# Reshaping a minibinder's interface with toxin HicA

The target is the toxin HicA from Bacillota.

Target sequence: MGKLEKLLQKIINNPNHVKFEELDKILTRSGFKRRQPRKGSSHYVYKKGDRILTVPFHEPHIKAHYVKEAILALEGVMDDE

Starting minibinder: SPSSLSKEEMIMLMRRAFLLLLLAWDEGRKVSAKKAIKFGESFAKGKGKDVKAFRKFAKKNVDASFSKDITSKKELKRQMKKALKKMKNQ

In silico complex, binder last:
């Protein structure tokens, strides 16, 4: 199993224990483009076509709600051409 | 003891399994119905769900939708959509 496959499997199985860099890697490798946060903001915006995700930076882990939203968006990518 | 899976839950798990299969494809790795079903089983197991029920449902619907030789990402996506449509019609 490839490193990205293992990482995505881990994220799906453990949405409460996901580091920002882990989710960032999956999103960017899946074709989302990350925008730099506005000055003073910790909210990263990811865009692919009409899909927009906002992921607030948080340590040690991203809040699970945002991980779950990212997983739903990634599932939607299967419908793209 | 494992919890039961609704049809909708099994379809959701299979969509997640197909997402992993697309990543495998993008990394130049072999893909197959069997690999996708194993991914879905892992998700079912991680949620404490009935893996045997999932496997039976997935094999019935995914094996018939996948060819042995998948030569493009477009064809892989087409076969994934075929499998998901078949599952919805169960």
């Amino acid at each position: 199993m490839g490193k990205l496959e293992k990482l995505l499997q881990k994220i799906i199985n453990n949405p409460n224990h996901v580091k920002f860099e882990e989710l960032d890697k999956i999103l960017t490798r899946s074709g989302f483009k990350r925008r730099q946060p506005r000055k003073g903001s910790s909210h990263y915006v990811y865009k692919k076509g009409d899909r927009i995700l906002t992921v607030p930076f948080h340590e040690p882990h991203i809040k699970a709600h945002y991980v779950k939203e990212a997983i739903l968006a990634l599932e939607g990518v299967m419908d793209d051409e | 003891s494992p919890s039961s899976l609704s049809k909708e839950e099994m379809i959701m798990l299979m969509r997640r399994a197909f997402l992993l299969l697309l990543l495998a494809w993008d990394e130049g790795r072999k893909v197959s119905a069997k690999k996708a079903i194993k991914f879905g089983e892992s998700f079912a197991k991680g949620k404490g769900k009935d893996v045997k029920a999932f496997r039976k449902f997935a094999k019935k619907n995914v094996d018939a939708s996948f060819s042995k030789d998948i030569t493009s990402k477009k064809e892989l996506k087409r076969q994934m959509k075929k499998a998901l449509k078949k599952m919805k019609n169960q």

All structures and binding outcomes described here are computed, not measured.

## Helix 2 and the preceding loop

The first trial puts serine in place of binder Arg29, a loop residue lying against target Gly2, and lysine in place of Phe43, which covers target Gln9, Ile12 and Asn13. For this variant, binding is predicted to deteriorate. No reliable bound structure emerges, so contacts cannot explain the loss, and the starting sequence remains the working design.

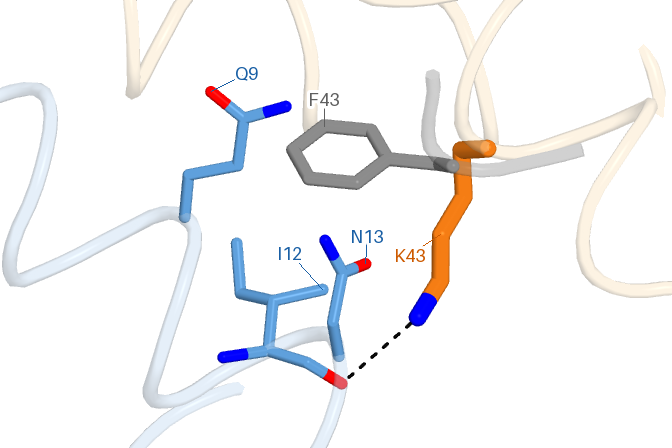
Lysine (orange) in place of binder Phe43 (gray), with target Gln9, Ile12 and Asn13 (blue). Each close-up shows one of several predicted models, with close polar atoms joined by dashes; only those that persist from model to model count as bonds in the text.

Next comes arginine in place of binder Lys35, which only grazes target Glu5. After this replacement, the binder is expected to hold on about as tightly as the working design does. Arginine finds no lasting partner, suggesting a peripheral position, and lysine stays.

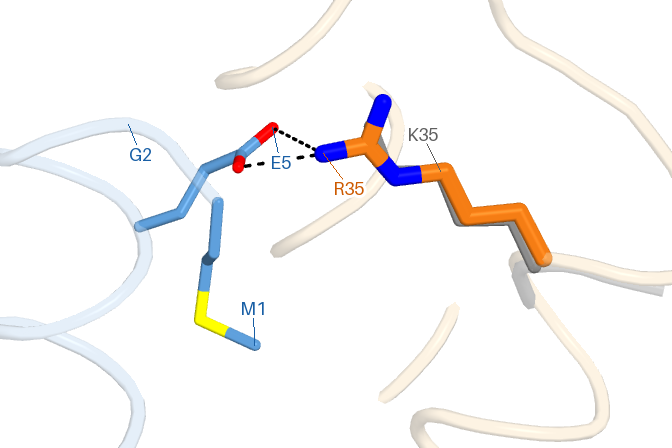
Arginine in place of binder Lys35, with target Met1, Gly2 and Glu5.

## Where helices 1, 2 and 4 meet the target

Valine goes in place of binder Leu20, which meets target Leu8 and Gln9 from helix 1, and arginine in place of Lys81, which rests on target Asp79 from helix 4. The pair is predicted to be highly beneficial for binding, and both enter the working design. Val20 keeps leucine's partners and adds target Glu5. Arg81 adds a hydrogen bond to the backbone of target Asp80 and a salt bridge with Glu81, while binder Glu27 now pairs with target Arg29. Arginine's broad, charged tip may suit the target's acidic tail, and the smaller valine may let helix 1 settle differently, but neither is tested alone.

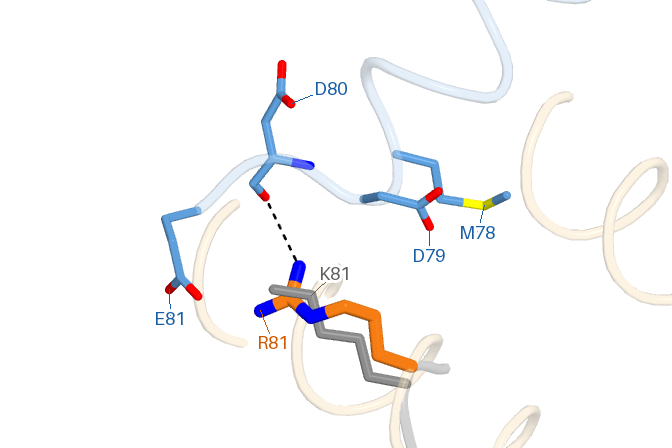
Arginine in place of binder Lys81, with target Met78, Asp79, Asp80 and Glu81.

The next trial puts proline in place of binder Arg16, which leans on target Ile12, and phenylalanine in place of Leu19, which touches target Leu74. Were the binder to take on both, the predicted result would be a large loss of binding, so neither is kept. Pro16 meets target Glu75, and Phe19 spreads over target Leu8, Ser30, Leu74 and Val77. Proline lacks the backbone hydrogen that helps hold a helix together, which may outweigh the wider contact, though the ring could also fit poorly.

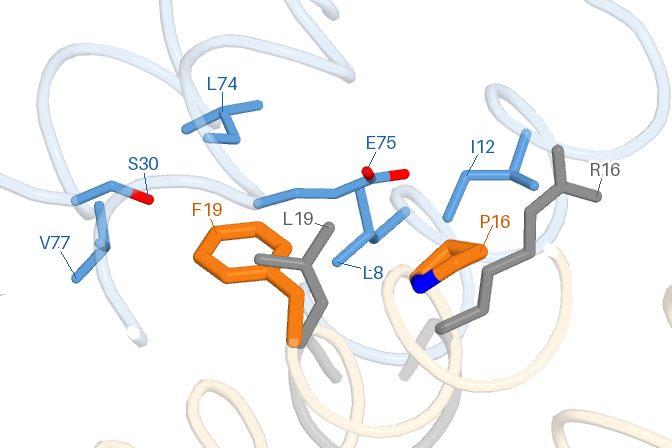
Phenylalanine and proline in place of binder Leu19 and Arg16, with target Leu8, Ile12, Ser30, Leu74, Glu75 and Val77.

On helix 2, leucine goes in place of binder Phe43, whose ring lies across target Gln9, Ile12 and Asn13. For this variant, modelled binding improves, and leucine is carried forward. It still touches Gln9 and Ile12 and hydrogen-bonds through its backbone to Asn13, which binder Lys47 now also engages. A smaller hydrophobic side chain seems to let this stretch sit closer.

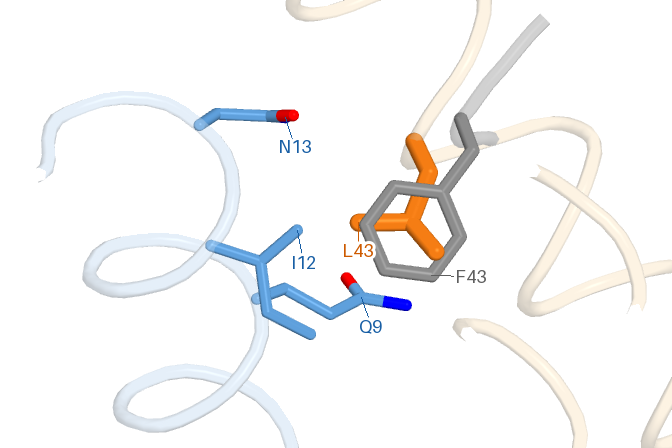
Leucine in place of binder Phe43, with target Gln9, Ile12 and Asn13.

Leucine is then tried in place of binder Arg16, with serine in place of Glu27. The arginine touches target Ile12 and pairs with Glu75; the glutamate touches target Leu4 and pairs with Arg29. After these replacements, the binder is predicted to hold on far more loosely than the working design does. Leu16 keeps Ile12, while Ser27 merely skims target Leu4 and Glu5. The salt bridges lost at these positions are a plausible cause, and both replacements are dropped.

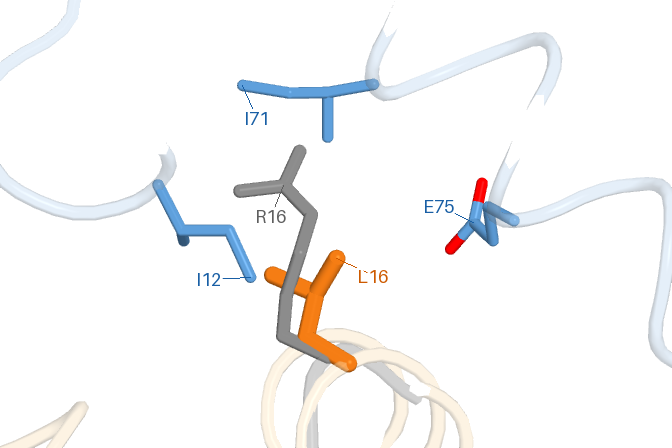
Leucine in place of binder Arg16, with target Ile12, Ile71 and Glu75.

Another trial puts leucine in place of binder Glu27, the partner of target Leu4 and Arg29, and tyrosine in place of Lys77, which rests on target Met78 and hydrogen-bonds to the backbones of Val77 and Asp80. The pair is predicted to be severely detrimental and is discarded. Without a dependable model of the complex, blaming the removed charges remains a guess.

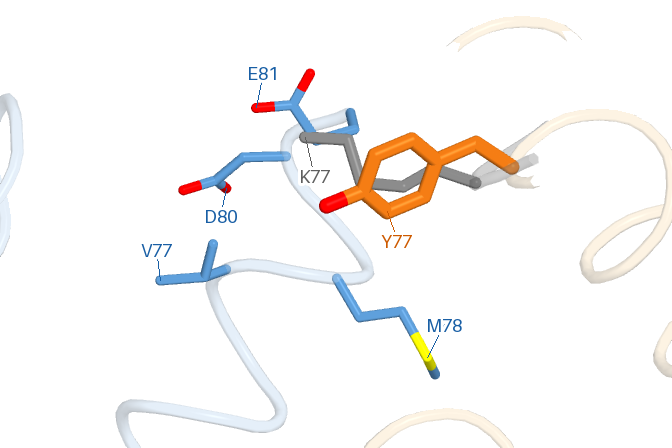
Tyrosine in place of binder Lys77, with target Val77, Met78, Asp80 and Glu81.

## The hydrophobic face of helix 1 and its surroundings

Isoleucine goes in place of binder Leu19, which contacts target Leu8 and Leu74, and leucine in place of Ala24, which contacts target Glu5. Taking on both is expected to improve binding, and they join the working design. Leu24 stays on Glu5, while Ile19 adds target Glu75. Binder Arg15 gains a salt bridge with that glutamate, and binder Leu22 reaches target Val77. The helix may fit more snugly overall, though the credit cannot be divided.

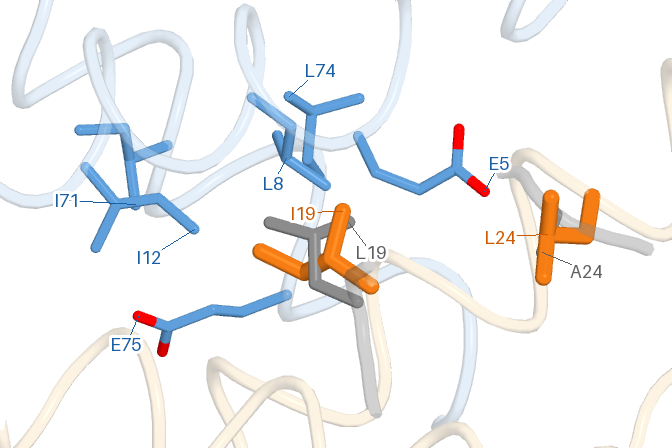
Isoleucine and leucine in place of binder Leu19 and Ala24, with target Glu5, Leu8, Ile12, Ile71, Leu74 and Glu75.

Next is histidine in place of binder Lys74, which lies against target Glu81. For this variant, predicted binding persists essentially unchanged, and lysine stays. Histidine hardly reaches Glu81, so this contact with the target's last residue probably contributes little.

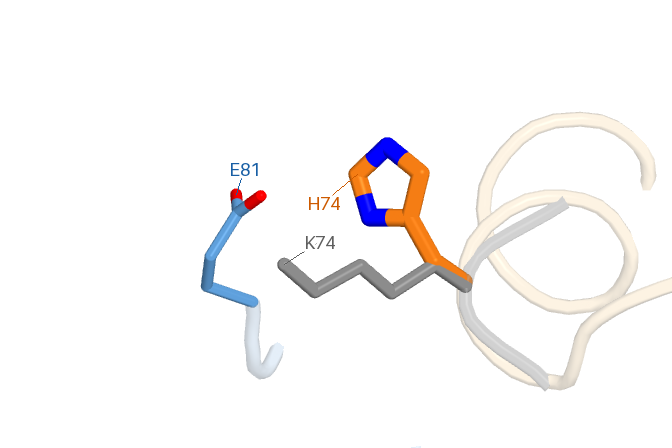
Histidine in place of binder Lys74, with target Glu81.

Isoleucine then goes in place of binder Val20, which touches target Glu5 and Leu8, and alanine in place of Leu23, which touches target Leu4, Leu8 and Arg29. The modelled binder now holds on much more loosely, so neither is retained. Ile20 extends to target Gln9 and Ile12, but Ala23 keeps only Leu4, and binder Arg15 loses its salt bridge with target Glu75. Alanine may leave a hollow in the hydrophobic face, or the extra bulk at position 20 may shift the helix.

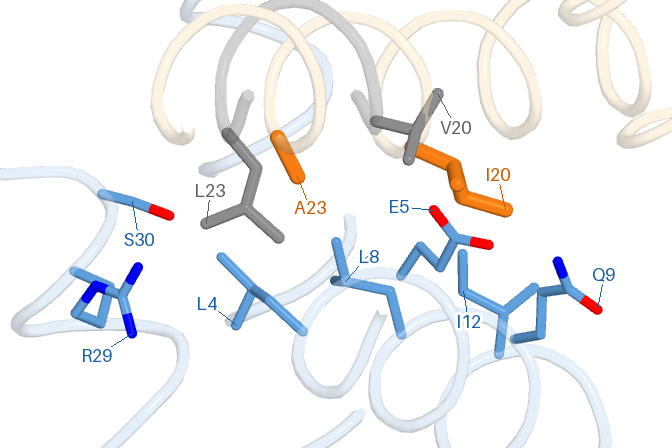
Isoleucine and alanine in place of binder Val20 and Leu23, with target Leu4, Glu5, Leu8, Gln9, Ile12, Arg29 and Ser30.

Asparagine is tried in place of binder Ser42, which touches target Met1 and hydrogen-bonds through its backbone to Gln9. Applied to this binder, the replacement is predicted to be neutral, and it is not adopted. The Met1 contact goes but the hydrogen bond survives, presumably because it needs no particular side chain.

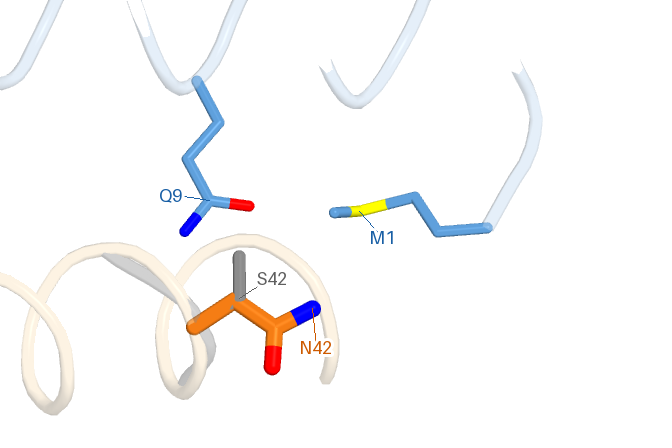
Asparagine in place of binder Ser42, with target Met1 and Gln9.

In the loop, lysine goes in place of the binder's own Arg29, by now salt-bridged to target Glu5. Were the binder to take it on, the expected result would be no real change in binding, so arginine remains. Lysine makes no persistent contact, which suggests that this bridge is dispensable.

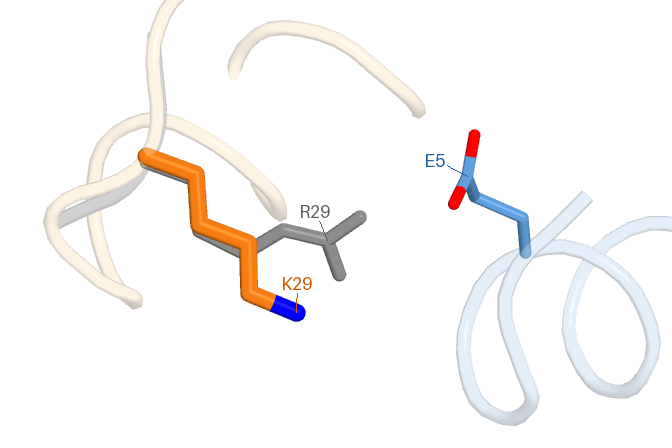
Lysine in place of binder Arg29, with target Glu5.

## Around the target's last helix and tail

Glutamate goes in place of binder Lys77, which rests on target Met78. For this variant, computed binding deteriorates, and lysine is kept. Glu77 still touches Met78, so the likelier problem is a negative charge near the target's acidic Asp79, Asp80 and Glu81.

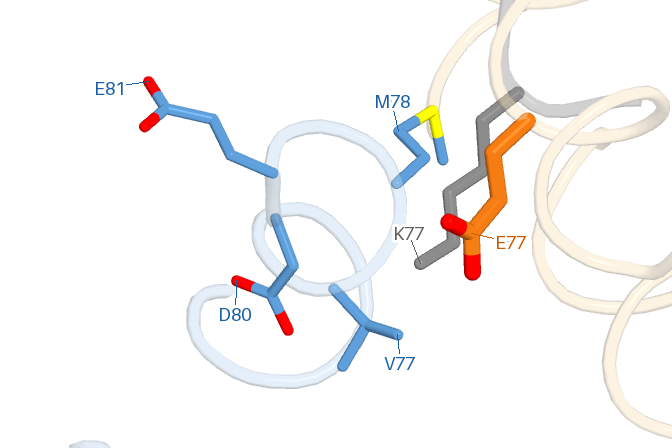
Glutamate in place of binder Lys77, with target Val77, Met78, Asp80 and Glu81.

The next trial puts tyrosine in place of binder Ile19, which contacts target Leu8, Leu74 and Glu75, and histidine in place of Arg81, which hydrogen-bonds to the backbones of target Met78 and Asp80. After both replacements, the predicted hold is far looser than that of the working design, which stands. Tyr19 hydrogen-bonds to target Ser30 but leaves Glu75, as does binder Arg15, and His81 loses the Asp80 bond. A ring may be too bulky at position 19, or histidine too short and weakly charged for the tail.

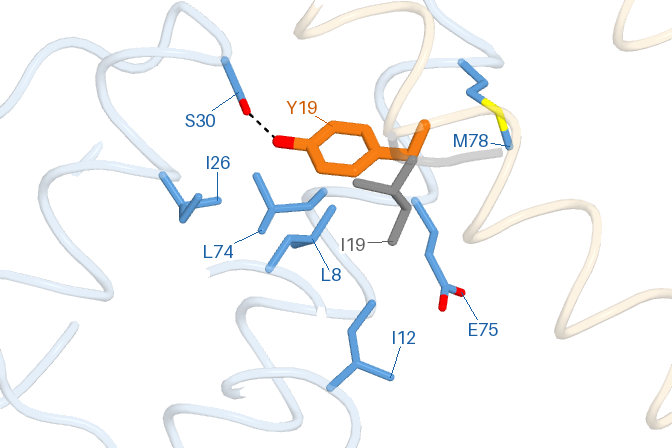
Tyrosine in place of binder Ile19, with target Leu8, Ile12, Ile26, Ser30, Leu74, Glu75 and Met78.

## The flanks of helix 1

Glutamine goes in place of binder Glu27, still against target Leu4 and Arg29, and proline in place of Asp63, a helix 3 residue with no stable target contact. The combination is predicted to be neutral and is not carried forward. Pro63 likewise has no steady partner. Gln27 touches both Leu4 and Arg29 and hydrogen-bonds to the latter's backbone, perhaps making up for the lost salt bridge.

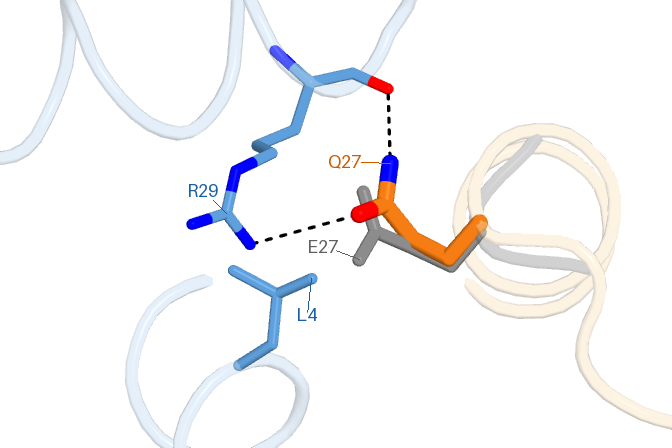
Glutamine in place of binder Glu27, with target Leu4 and Arg29.

Tryptophan is tried in place of binder Phe18, which lies on target Met78, with lysine in place of Glu27, the partner of target Leu4 and Arg29. Adopting them would bring a predicted loss of binding, so both are set aside. Trp18 keeps Met78, but Lys27 leaves Leu4 and brings a positive charge close to target Arg29. Repulsion is a likely contributor, though tryptophan's bulk may also matter.

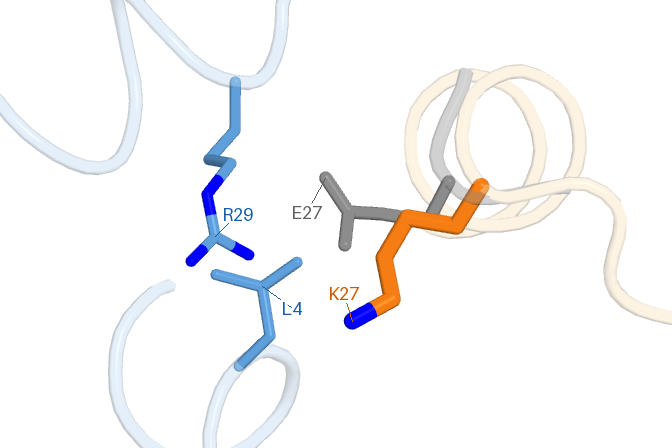
Lysine in place of binder Glu27, with target Leu4 and Arg29.

Proline returns in place of binder Arg16, which is salt-bridged to target Glu75, alongside asparagine in place of Ser42, which meets target Met1 and Gln9. For this variant, predicted binding deteriorates sharply, and the pair is dropped. Pro16 touches only target Ile12, Asn42 just brushes serine's partners, and binder Val20 and Leu23 both come away from target Leu8. Since asparagine alone appears neutral, proline is the probable cause, removing a salt bridge and perhaps distorting helix 1.

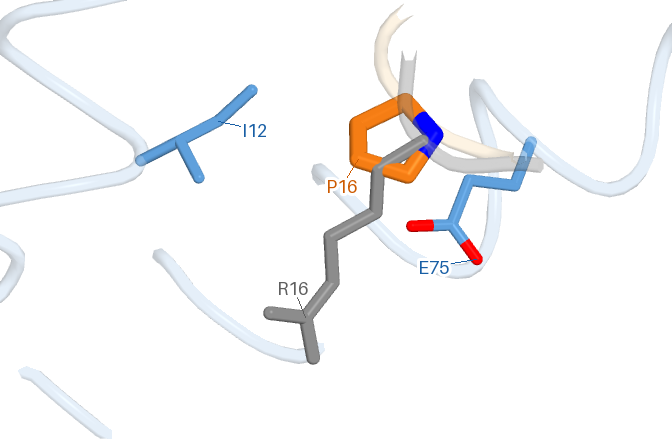
Proline in place of binder Arg16, with target Ile12 and Glu75.

Arginine goes in place of binder Phe18, on target Met78, and serine in place of Glu27, on target Leu4 and Arg29. The binder is then expected to hold on more loosely than the working design does, so neither is kept. Arg18 retains Met78 and gains a salt bridge with target Asp79, but Ser27 scarcely reaches Leu4 and loses Arg29. The new bridge apparently fails to offset the contacts given up.

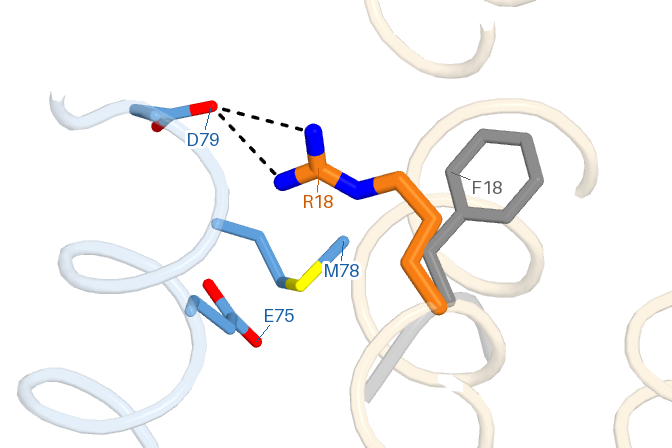
Arginine in place of binder Phe18, with target Glu75, Met78 and Asp79.

## The whole interface

The best design carries isoleucine in place of Leu19, valine in place of Leu20, leucine in place of both Ala24 and Phe43, and arginine in place of Lys81. It is predicted to bind far better than the starting design, with a confidently modelled interface.

Final minibinder: SPSSLSKEEMIMLMRRAFIVLLLLWDEGRKVSAKKAIKFGESLAKGKGKDVKAFRKFAKKNVDASFSKDITSKKELKRQMRKALKKMKNQ

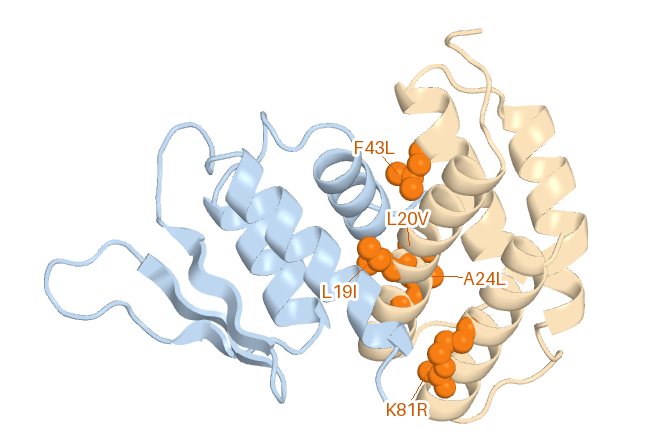
The final complex, with the target pale blue, the binder pale orange and the side chains that differ from the start as orange spheres.

Against HicA, the predictions favor an aliphatic face on helix 1 covering target Leu4, Leu8 and Leu74: isoleucine at binder position 19, compact valine at 20 and leucine at 23, with another leucine alongside at 24. On helix 2, leucine suits position 43, against target Gln9 and Ile12, better than phenylalanine does.

Around that face, they favor complementary polar groups. Binder Arg15 and Arg16 pair with target Glu75, and binder Lys77 and Arg81 lie by the acidic tail. Position 27 appears to need a side chain able to bond with target Arg29, either glutamate or glutamine. The replacements tried singly at binder positions 29, 35, 42 and 74 make little predicted difference.

The predictions argue most clearly against proline at binder position 16 and a negative charge at 77. On the weaker evidence of paired replacements, they also disfavor aromatic rings at 19, alanine at 23, histidine at 81, and serine, leucine or lysine at 27.